Mutations in a minibinder against an NTF2-like protein from Schizopora paradoxa

The surface that the binder covers on its target, an NTF2-like protein from Schizopora paradoxa, spans a largely polar helix, a hydrophobic loop just beyond it, and strands bearing acidic side chains, together with their adjoining loops. The binder is a 79-residue minibinder that meets this surface with two helices. All structures and binding outcomes described here are computed, and none is measured.

Target sequence: MTSDIVLPPTPTWAQERITAIYQAKSGDDFTNAFDAFVSKNVQSIVFNGQTLTRDQYKSQISGEKFLETSATVTFSGTVDSPVSGASSPQDFVGLSFKASVVESIRVHDAAQEHTVQSTIIIEVQSDPSIPVPKPPIRGDVDTRRVFKLTQVLVDQPGAGTSSS

Starting binder sequence: LVDEFARFLRHLAFIYRRETSKLLQSPDLTPEQLEYVKAFREIFQKIMKGLVALYNELRRREKRRERRRRGRGRGRGRQ

A model of the two together, with the target as the first chain:
Amino acid sequence: MTSDIVLPPTPTWAQERITAIYQAKSGDDFTNAFDAFVSKNVQSIVFNGQTLTRDQYKSQISGEKFLETSATVTFSGTVDSPVSGASSPQDFVGLSFKASVVESIRVHDAAQEHTVQSTIIIEVQSDPSIPVPKPPIRGDVDTRRVFKLTQVLVDQPGAGTSSS
Amino acid sequence: LVDEFARFLRHLAFIYRRETSKLLQSPDLTPEQLEYVKAFREIFQKIMKGLVALYNELRRREKRRERRRRGRGRGRGRQ
Repeated sequence: MTSDIVLPPTPTWAQERITAIYQAKSGDDFTNAFDAFVSKNVQSIVFNGQTLTRDQYKSQISGEKFLETSATVTFSGTVDSPVSGASSPQDFVGLSFKASVVESIRVHDAAQEHTVQSTIIIEVQSDPSIPVPKPPIRGDVDTRRVFKLTQVLVDQPGAGTSSS
Repeated sequence: LVDEFARFLRHLAFIYRRETSKLLQSPDLTPEQLEYVKAFREIFQKIMKGLVALYNELRRREKRRERRRRGRGRGRGRQ
């Protein structure tokens, strides 16, 4: 058996989960990545100023991956404000990122892309609804999930009739 | 002509993403309406994949046609 899994700090966890969502190549992989990020009991999602349900938000993010063959996510700022050693297992993370989504369309033999730029603020908690395996089962399950999410996102258009 | 088709497809994909994003952000979206948006997206994806395949075939034909014109080894000769 392999050694126990070392769980990343919350800011790294958030980056890894967002990257997995954008890089998912199948519907099943996307759903698994999404469910590993957003709690099924998420309390609040505000997206571009609008309150969304979990399913609306999932559909929104899935739509950004339309025609995707691959994606690259670059984080330009990540700020973590743990509840100062005080008490709650809550972590608040602010992230700014750009996702470059490669499309299945080629112009002059060059693959085309569109870009998502976003800033997101998340509240991360251990989700008690996720079963924790007992020893000696392989490694710890990471039960951290987003319970509150506020996001601003812009999808950069490809130039209408041009791609340079 | 083939480059214009590719640009049209990119534009269409952008419009699709923009318009479905607006619908998904509606505060009044019912679960039934959400399912319609998802279904439309699936159908549109299939149509777009077909159009991309057509584009790729047209591009291949155009590249063959260009090679024949440049080659001139058949029928026309460089006299």

Each mutant is built on the running best, which is initially the starting design.

Within the binder, the combination of R7W, F14E and L34M does not appreciably alter predicted affinity for the target. In helix 1, W7 rests against target V107 where R7 only grazed H108, while E14 gives up most of the contact that F14 made with target P157. In helix 2, M34 lies against target D55 and Q56, as leucine did. Gains and losses may offset one another, and the starting design stays.

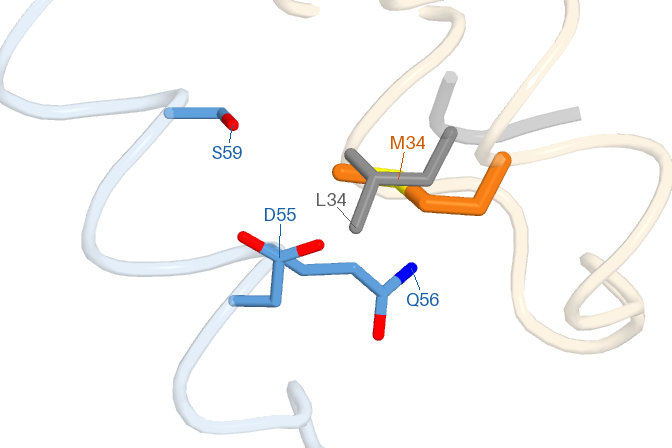
Binder mutation L34M beside target D55, Q56 and S59, with the old side chain in gray, the new one in orange and target residues in blue. Only one of the repeated predictions is pictured each time, with dashes for its possible hydrogen bonds; the description keeps to bonds found in a majority of the models.

The Q45V and R59H mutant roughly keeps its predicted affinity. Both sites are in helix 2. Valine preserves the contact with target F66. Histidine replaces a salt bridge to target D109 with a hydrogen bond, but also removes a positive charge from beside target R106, which may compensate. Neither mutation is kept.

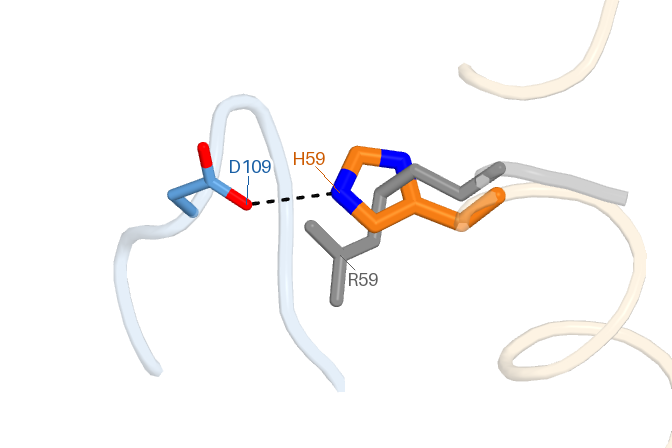
Binder mutation R59H beside target D109.

Judged against the running best, the L24E mutant's modelled hold on the target is looser. L24, in helix 1, sits against S59 and Q60 of the target helix. The glutamate cannot be placed reliably, so its contacts are unknown, but partly burying a charge there is plausibly costly. Leucine stays.

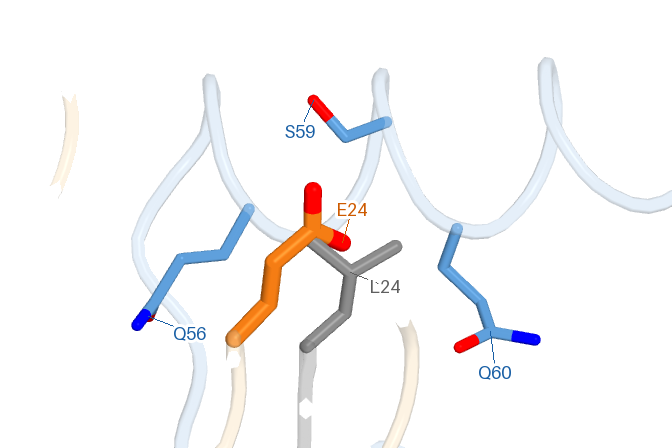
Binder mutation L24E with target Q56, S59 and Q60.

The model suggests that D3E with L34R leaves affinity for the target lower than before. Binder D3 originally hydrogen-bonds to target H108, and L34 covers target D55 and Q56. Both new side chains have uncertain positions, so the loss cannot be traced to either, and the pair is dropped.

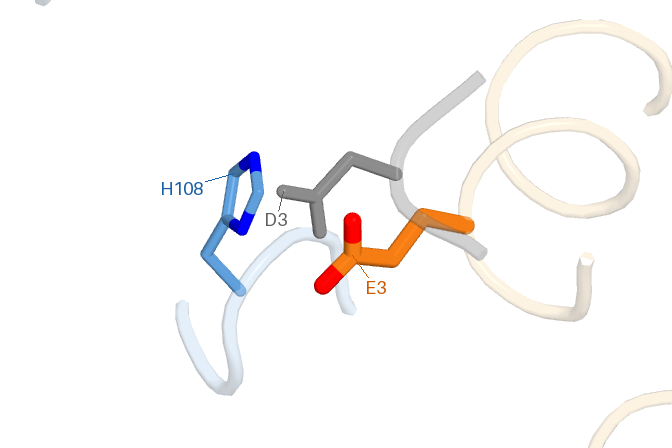
Binder mutation D3E near target H108.

The pair L34F and M48F is predicted to be affinity-enhancing. Along helix 2, F34 retains target D55 and Q56 and extends to S59, while F48 takes over the methionine's contacts with target F66 and L67. Broad, rigid rings may cover these patches more fully, although the effect of each is not isolated. Binder R10 loses its contacts with target E103 and I105 in this structure. This mutant becomes the running best.

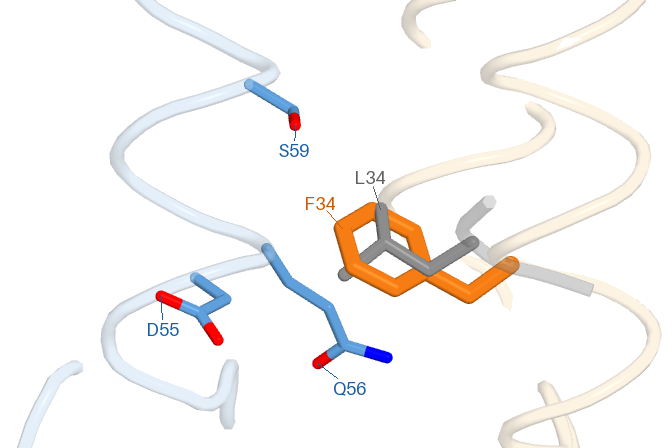
Binder mutation L34F beside target D55, Q56 and S59.

Carrying R60E, the binder forms a predicted interaction that about matches that of the running best. Neither side chain at this helix 2 position engages the target consistently, which probably explains why reversing the charge matters little. The mutation is not retained.

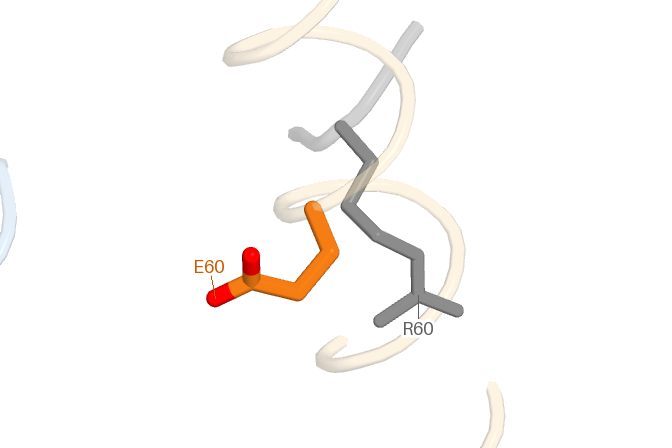
Binder mutation R60E, with no target residue near enough to draw.

The R41M change in helix 2 increases the binder's computed affinity. R41 hydrogen-bonds to target S62 and the backbone of S59, whereas methionine only brushes S59 and G63. Elsewhere, binder Q25 gains a hydrogen bond to target Q60, and binder L29 loses contact with target Q56. The direct contacts do not explain the gain, though arginine's bonds may not have repaid the cost of taking its charge out of water. R41M is carried forward.

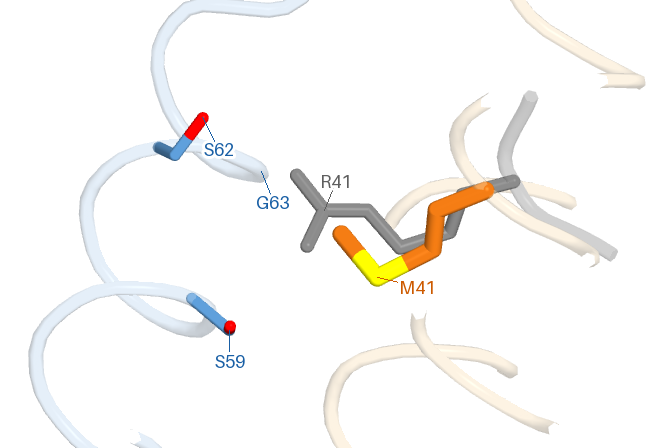
Binder mutation R41M with target S59, S62 and G63.

The R10Y mutant gains predicted affinity. In the running best, R10 of helix 1 again forms a salt bridge with target E103, and it hydrogen-bonds to Q112 and the backbone of E113. Tyrosine gives up the salt bridge and the Q112 bond but lies against target E103, Q112 and P157, with hydrogen bonds to the backbones of E113 and G158. A flat ring with a polar tip appears to suit this junction of strand and loop. R10Y joins the running best.

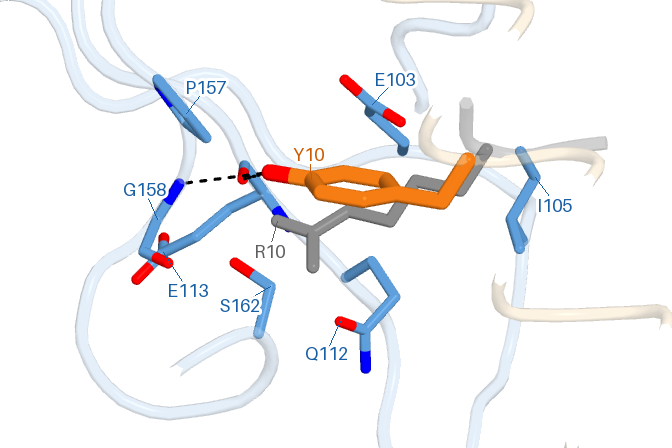
Binder mutation R10Y among target residues including E103, Q112, E113, P157 and G158.

With R18A and Q45E, the binder's modelled hold is neither clearly firmer nor looser than that of the running best. Position 18 in helix 1 has no lasting target contact before or after, and E45 meets target F66 as glutamine did, suggesting that this contact does not depend on the amide. The running best is unchanged.

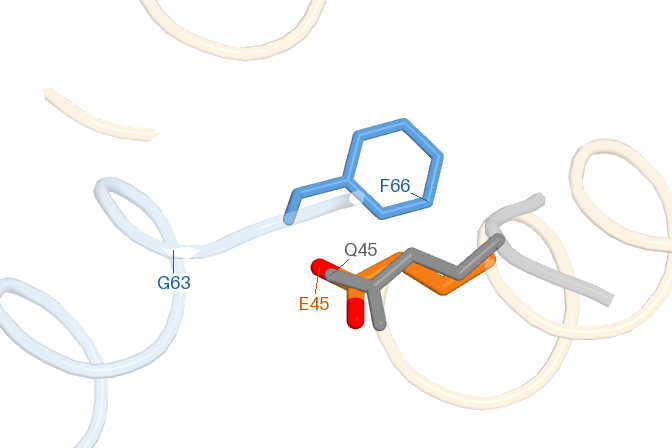
Binder mutation Q45E beside target G63 and F66.

The model suggests that D28N leaves affinity about where it was. The residue lies in the loop between the binder's helices and makes no persistent target contact with or without its charge. The mutation is set aside.

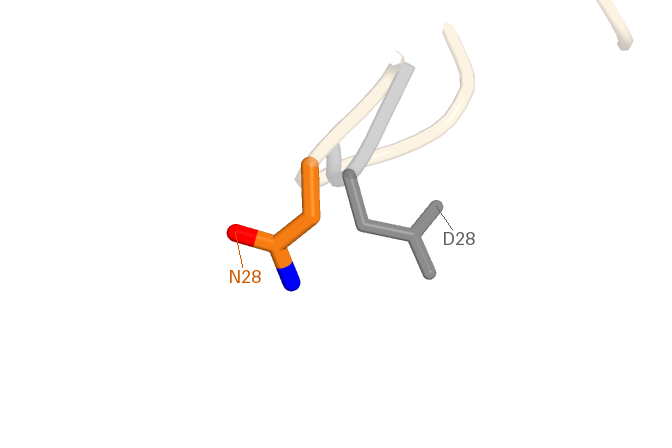
Binder mutation D28N, with no target residue within drawing range.

Together, L1Q, V37I and Q45E are computed to be affinity-enhancing. Position 1, at the binder's N terminus, and position 37, in helix 2, lack stable target contacts in either form, and position 45 remains against target F66. Binder N56 gains a hydrogen bond to the backbone of target S104. Q45E had no evident benefit alongside R18A, so an indirect effect of the other mutations is possible, but the contacts do not identify the cause. All three are carried forward.

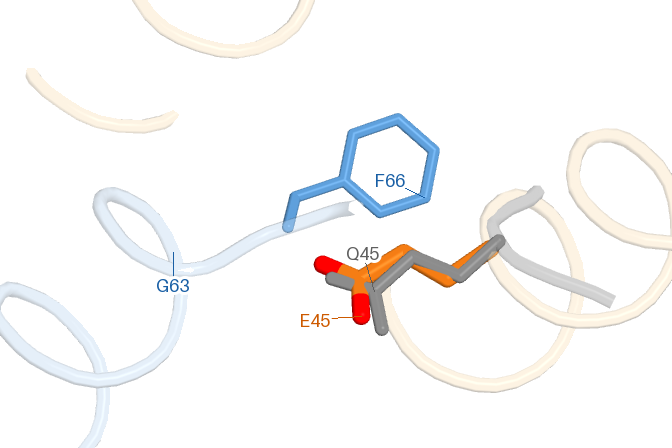
Binder mutation Q45E in the triple mutant, with target G63 and F66.

Carrying R17T, the binder forms an interaction predicted to be far weaker than that of the running best. From helix 1, R17 forms salt bridges with target E103 and D155 and lies along E64 and H114. The short, neutral threonine only skims target G63, F66 and D155. Binder Y10 also loses target P157, and the bond from binder N56 to target S104 disappears. Leaving the acidic pair without a countercharge is the likely cause, and R17 stays.

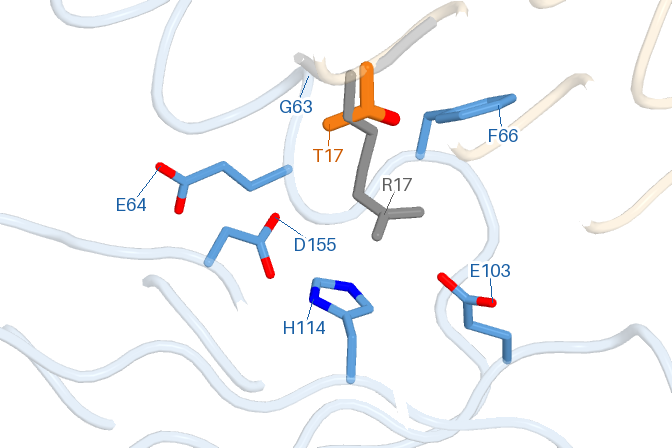
Binder mutation R17T with target G63, E64, F66, E103, H114 and D155.

Changing the binder by R7E and R74G makes little difference to its expected affinity. E7 touches target V107 as arginine does in the running best, presumably through its methylene groups, and position 74, late in helix 2, has no regular partner on the target either way. Binder Y10 loses target P157 here too, suggesting that this contact alone is dispensable. Neither mutation is adopted.

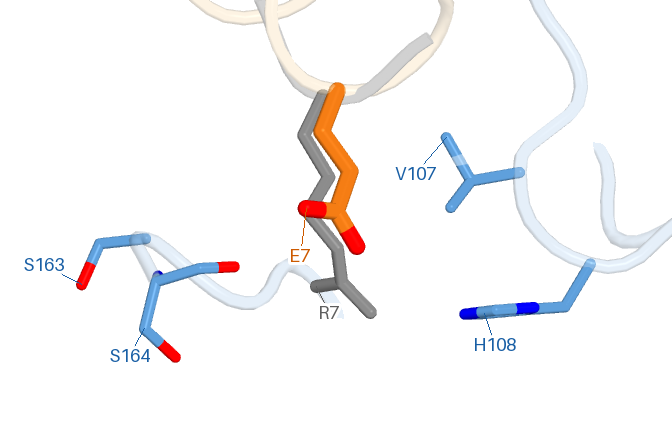
Binder mutation R7E near target V107, H108, S163 and S164.

The S21I mutant loses a great deal of predicted affinity. S21, in helix 1, hydrogen-bonds to target Q60, whereas isoleucine presses against that residue with no polar group to offer. Binder D3 also loses its bond to the backbone of target H108, so the bulkier side chain may shift the helix as well. Serine is retained.

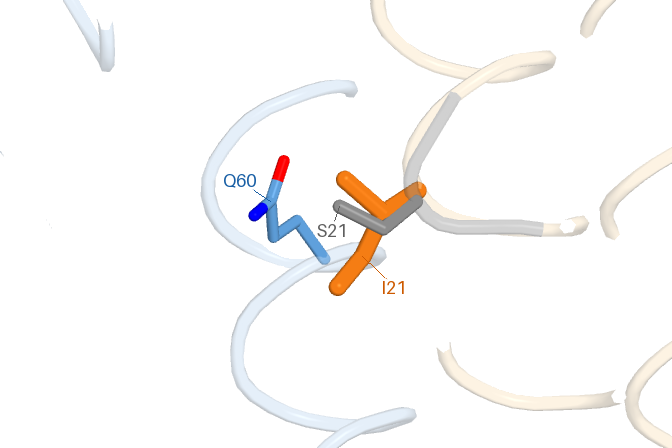
Binder mutation S21I beside target Q60.

Judged against the running best, the R7H and R17M mutant's computed hold is far looser. H7 no longer engages target V107. M17 settles against target F66 and cannot form the salt bridges to E103 and D155, while binder L24 comes away from target S59 and Q60. The two mutations are not separated, but the result agrees with R17T and suggests that a long side chain without charge is insufficient at position 17. Both are discarded.

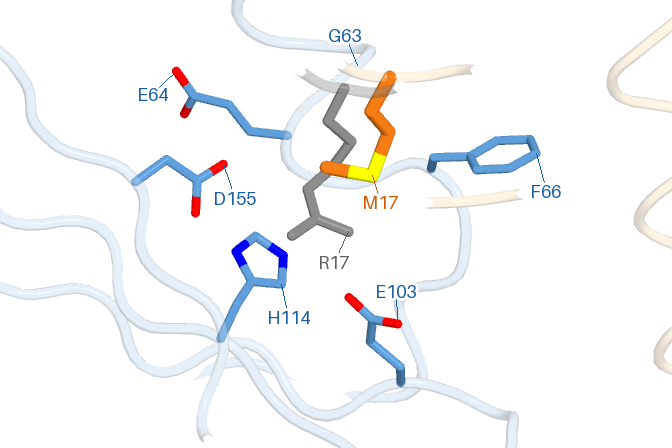
Binder mutation R17M among target residues including F66, E103, H114 and D155.

The model suggests that F34H with F48Y leaves affinity far lower than before. H34 keeps the contacts with target D55, Q56 and S59 and adds hydrogen bonds to D55 and S59, while Y48 stays on target F66 and L67. These local contacts do not account for the loss. The more polar rings may be costlier to bury, and helix 1 also sheds contacts with target E103, V107 and H108. Both phenylalanines are kept.

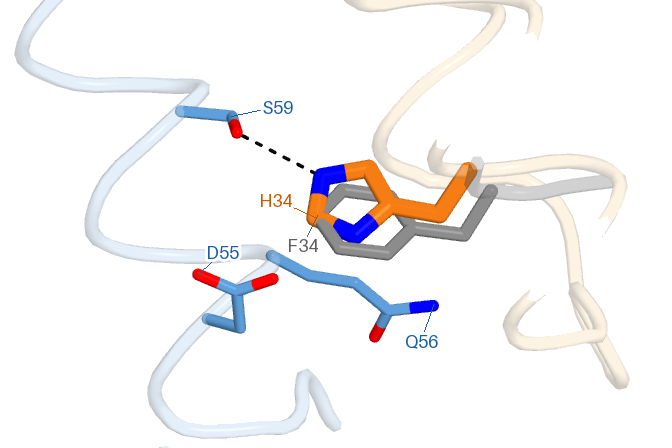
Binder mutation F34H beside target D55, Q56 and S59.

The best design overall carries L1Q, R10Y, L34F, V37I, R41M, Q45E and M48F. It is predicted to bind far better than the starting design, and its interface is modelled with confidence.

Final binder sequence: QVDEFARFLYHLAFIYRRETSKLLQSPDLTPEQFEYIKAFMEIFEKIFKGLVALYNELRRREKRRERRRRGRGRGRGRQ

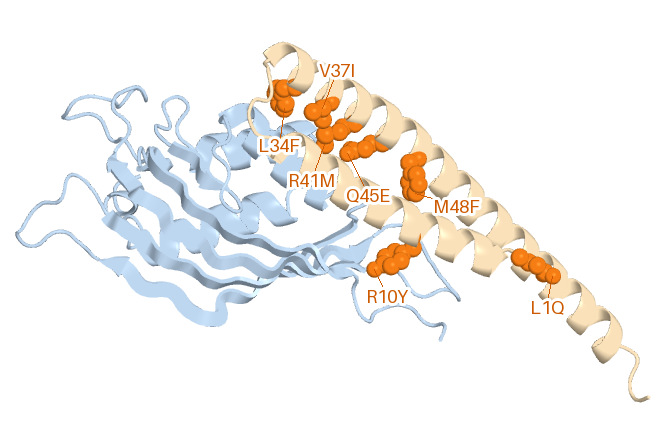
The whole final complex, with the target in pale blue, the binder in pale orange and side chains that differ from the start as orange spheres.

Against this target, the predictions favor a first helix with arginine at 17 to pair with target E103 and D155, tyrosine at 10 to reach the backbones of target E113 and G158, a small hydrogen-bonding serine at 21 facing target Q60, and a nonpolar leucine at 24. On the second helix they favor methionine over arginine at 41, and phenylalanines at 34 and 48, assessed only as a pair, to cover the target helix and its F66 and L67 patch. Binder positions 7, 28, 45 and 60 appear tolerant of changes in charge. The predictions disfavor neutral replacements at 17, a bulky hydrophobic side chain at 21, an acid at 24, and more polar rings placed together at 34 and 48.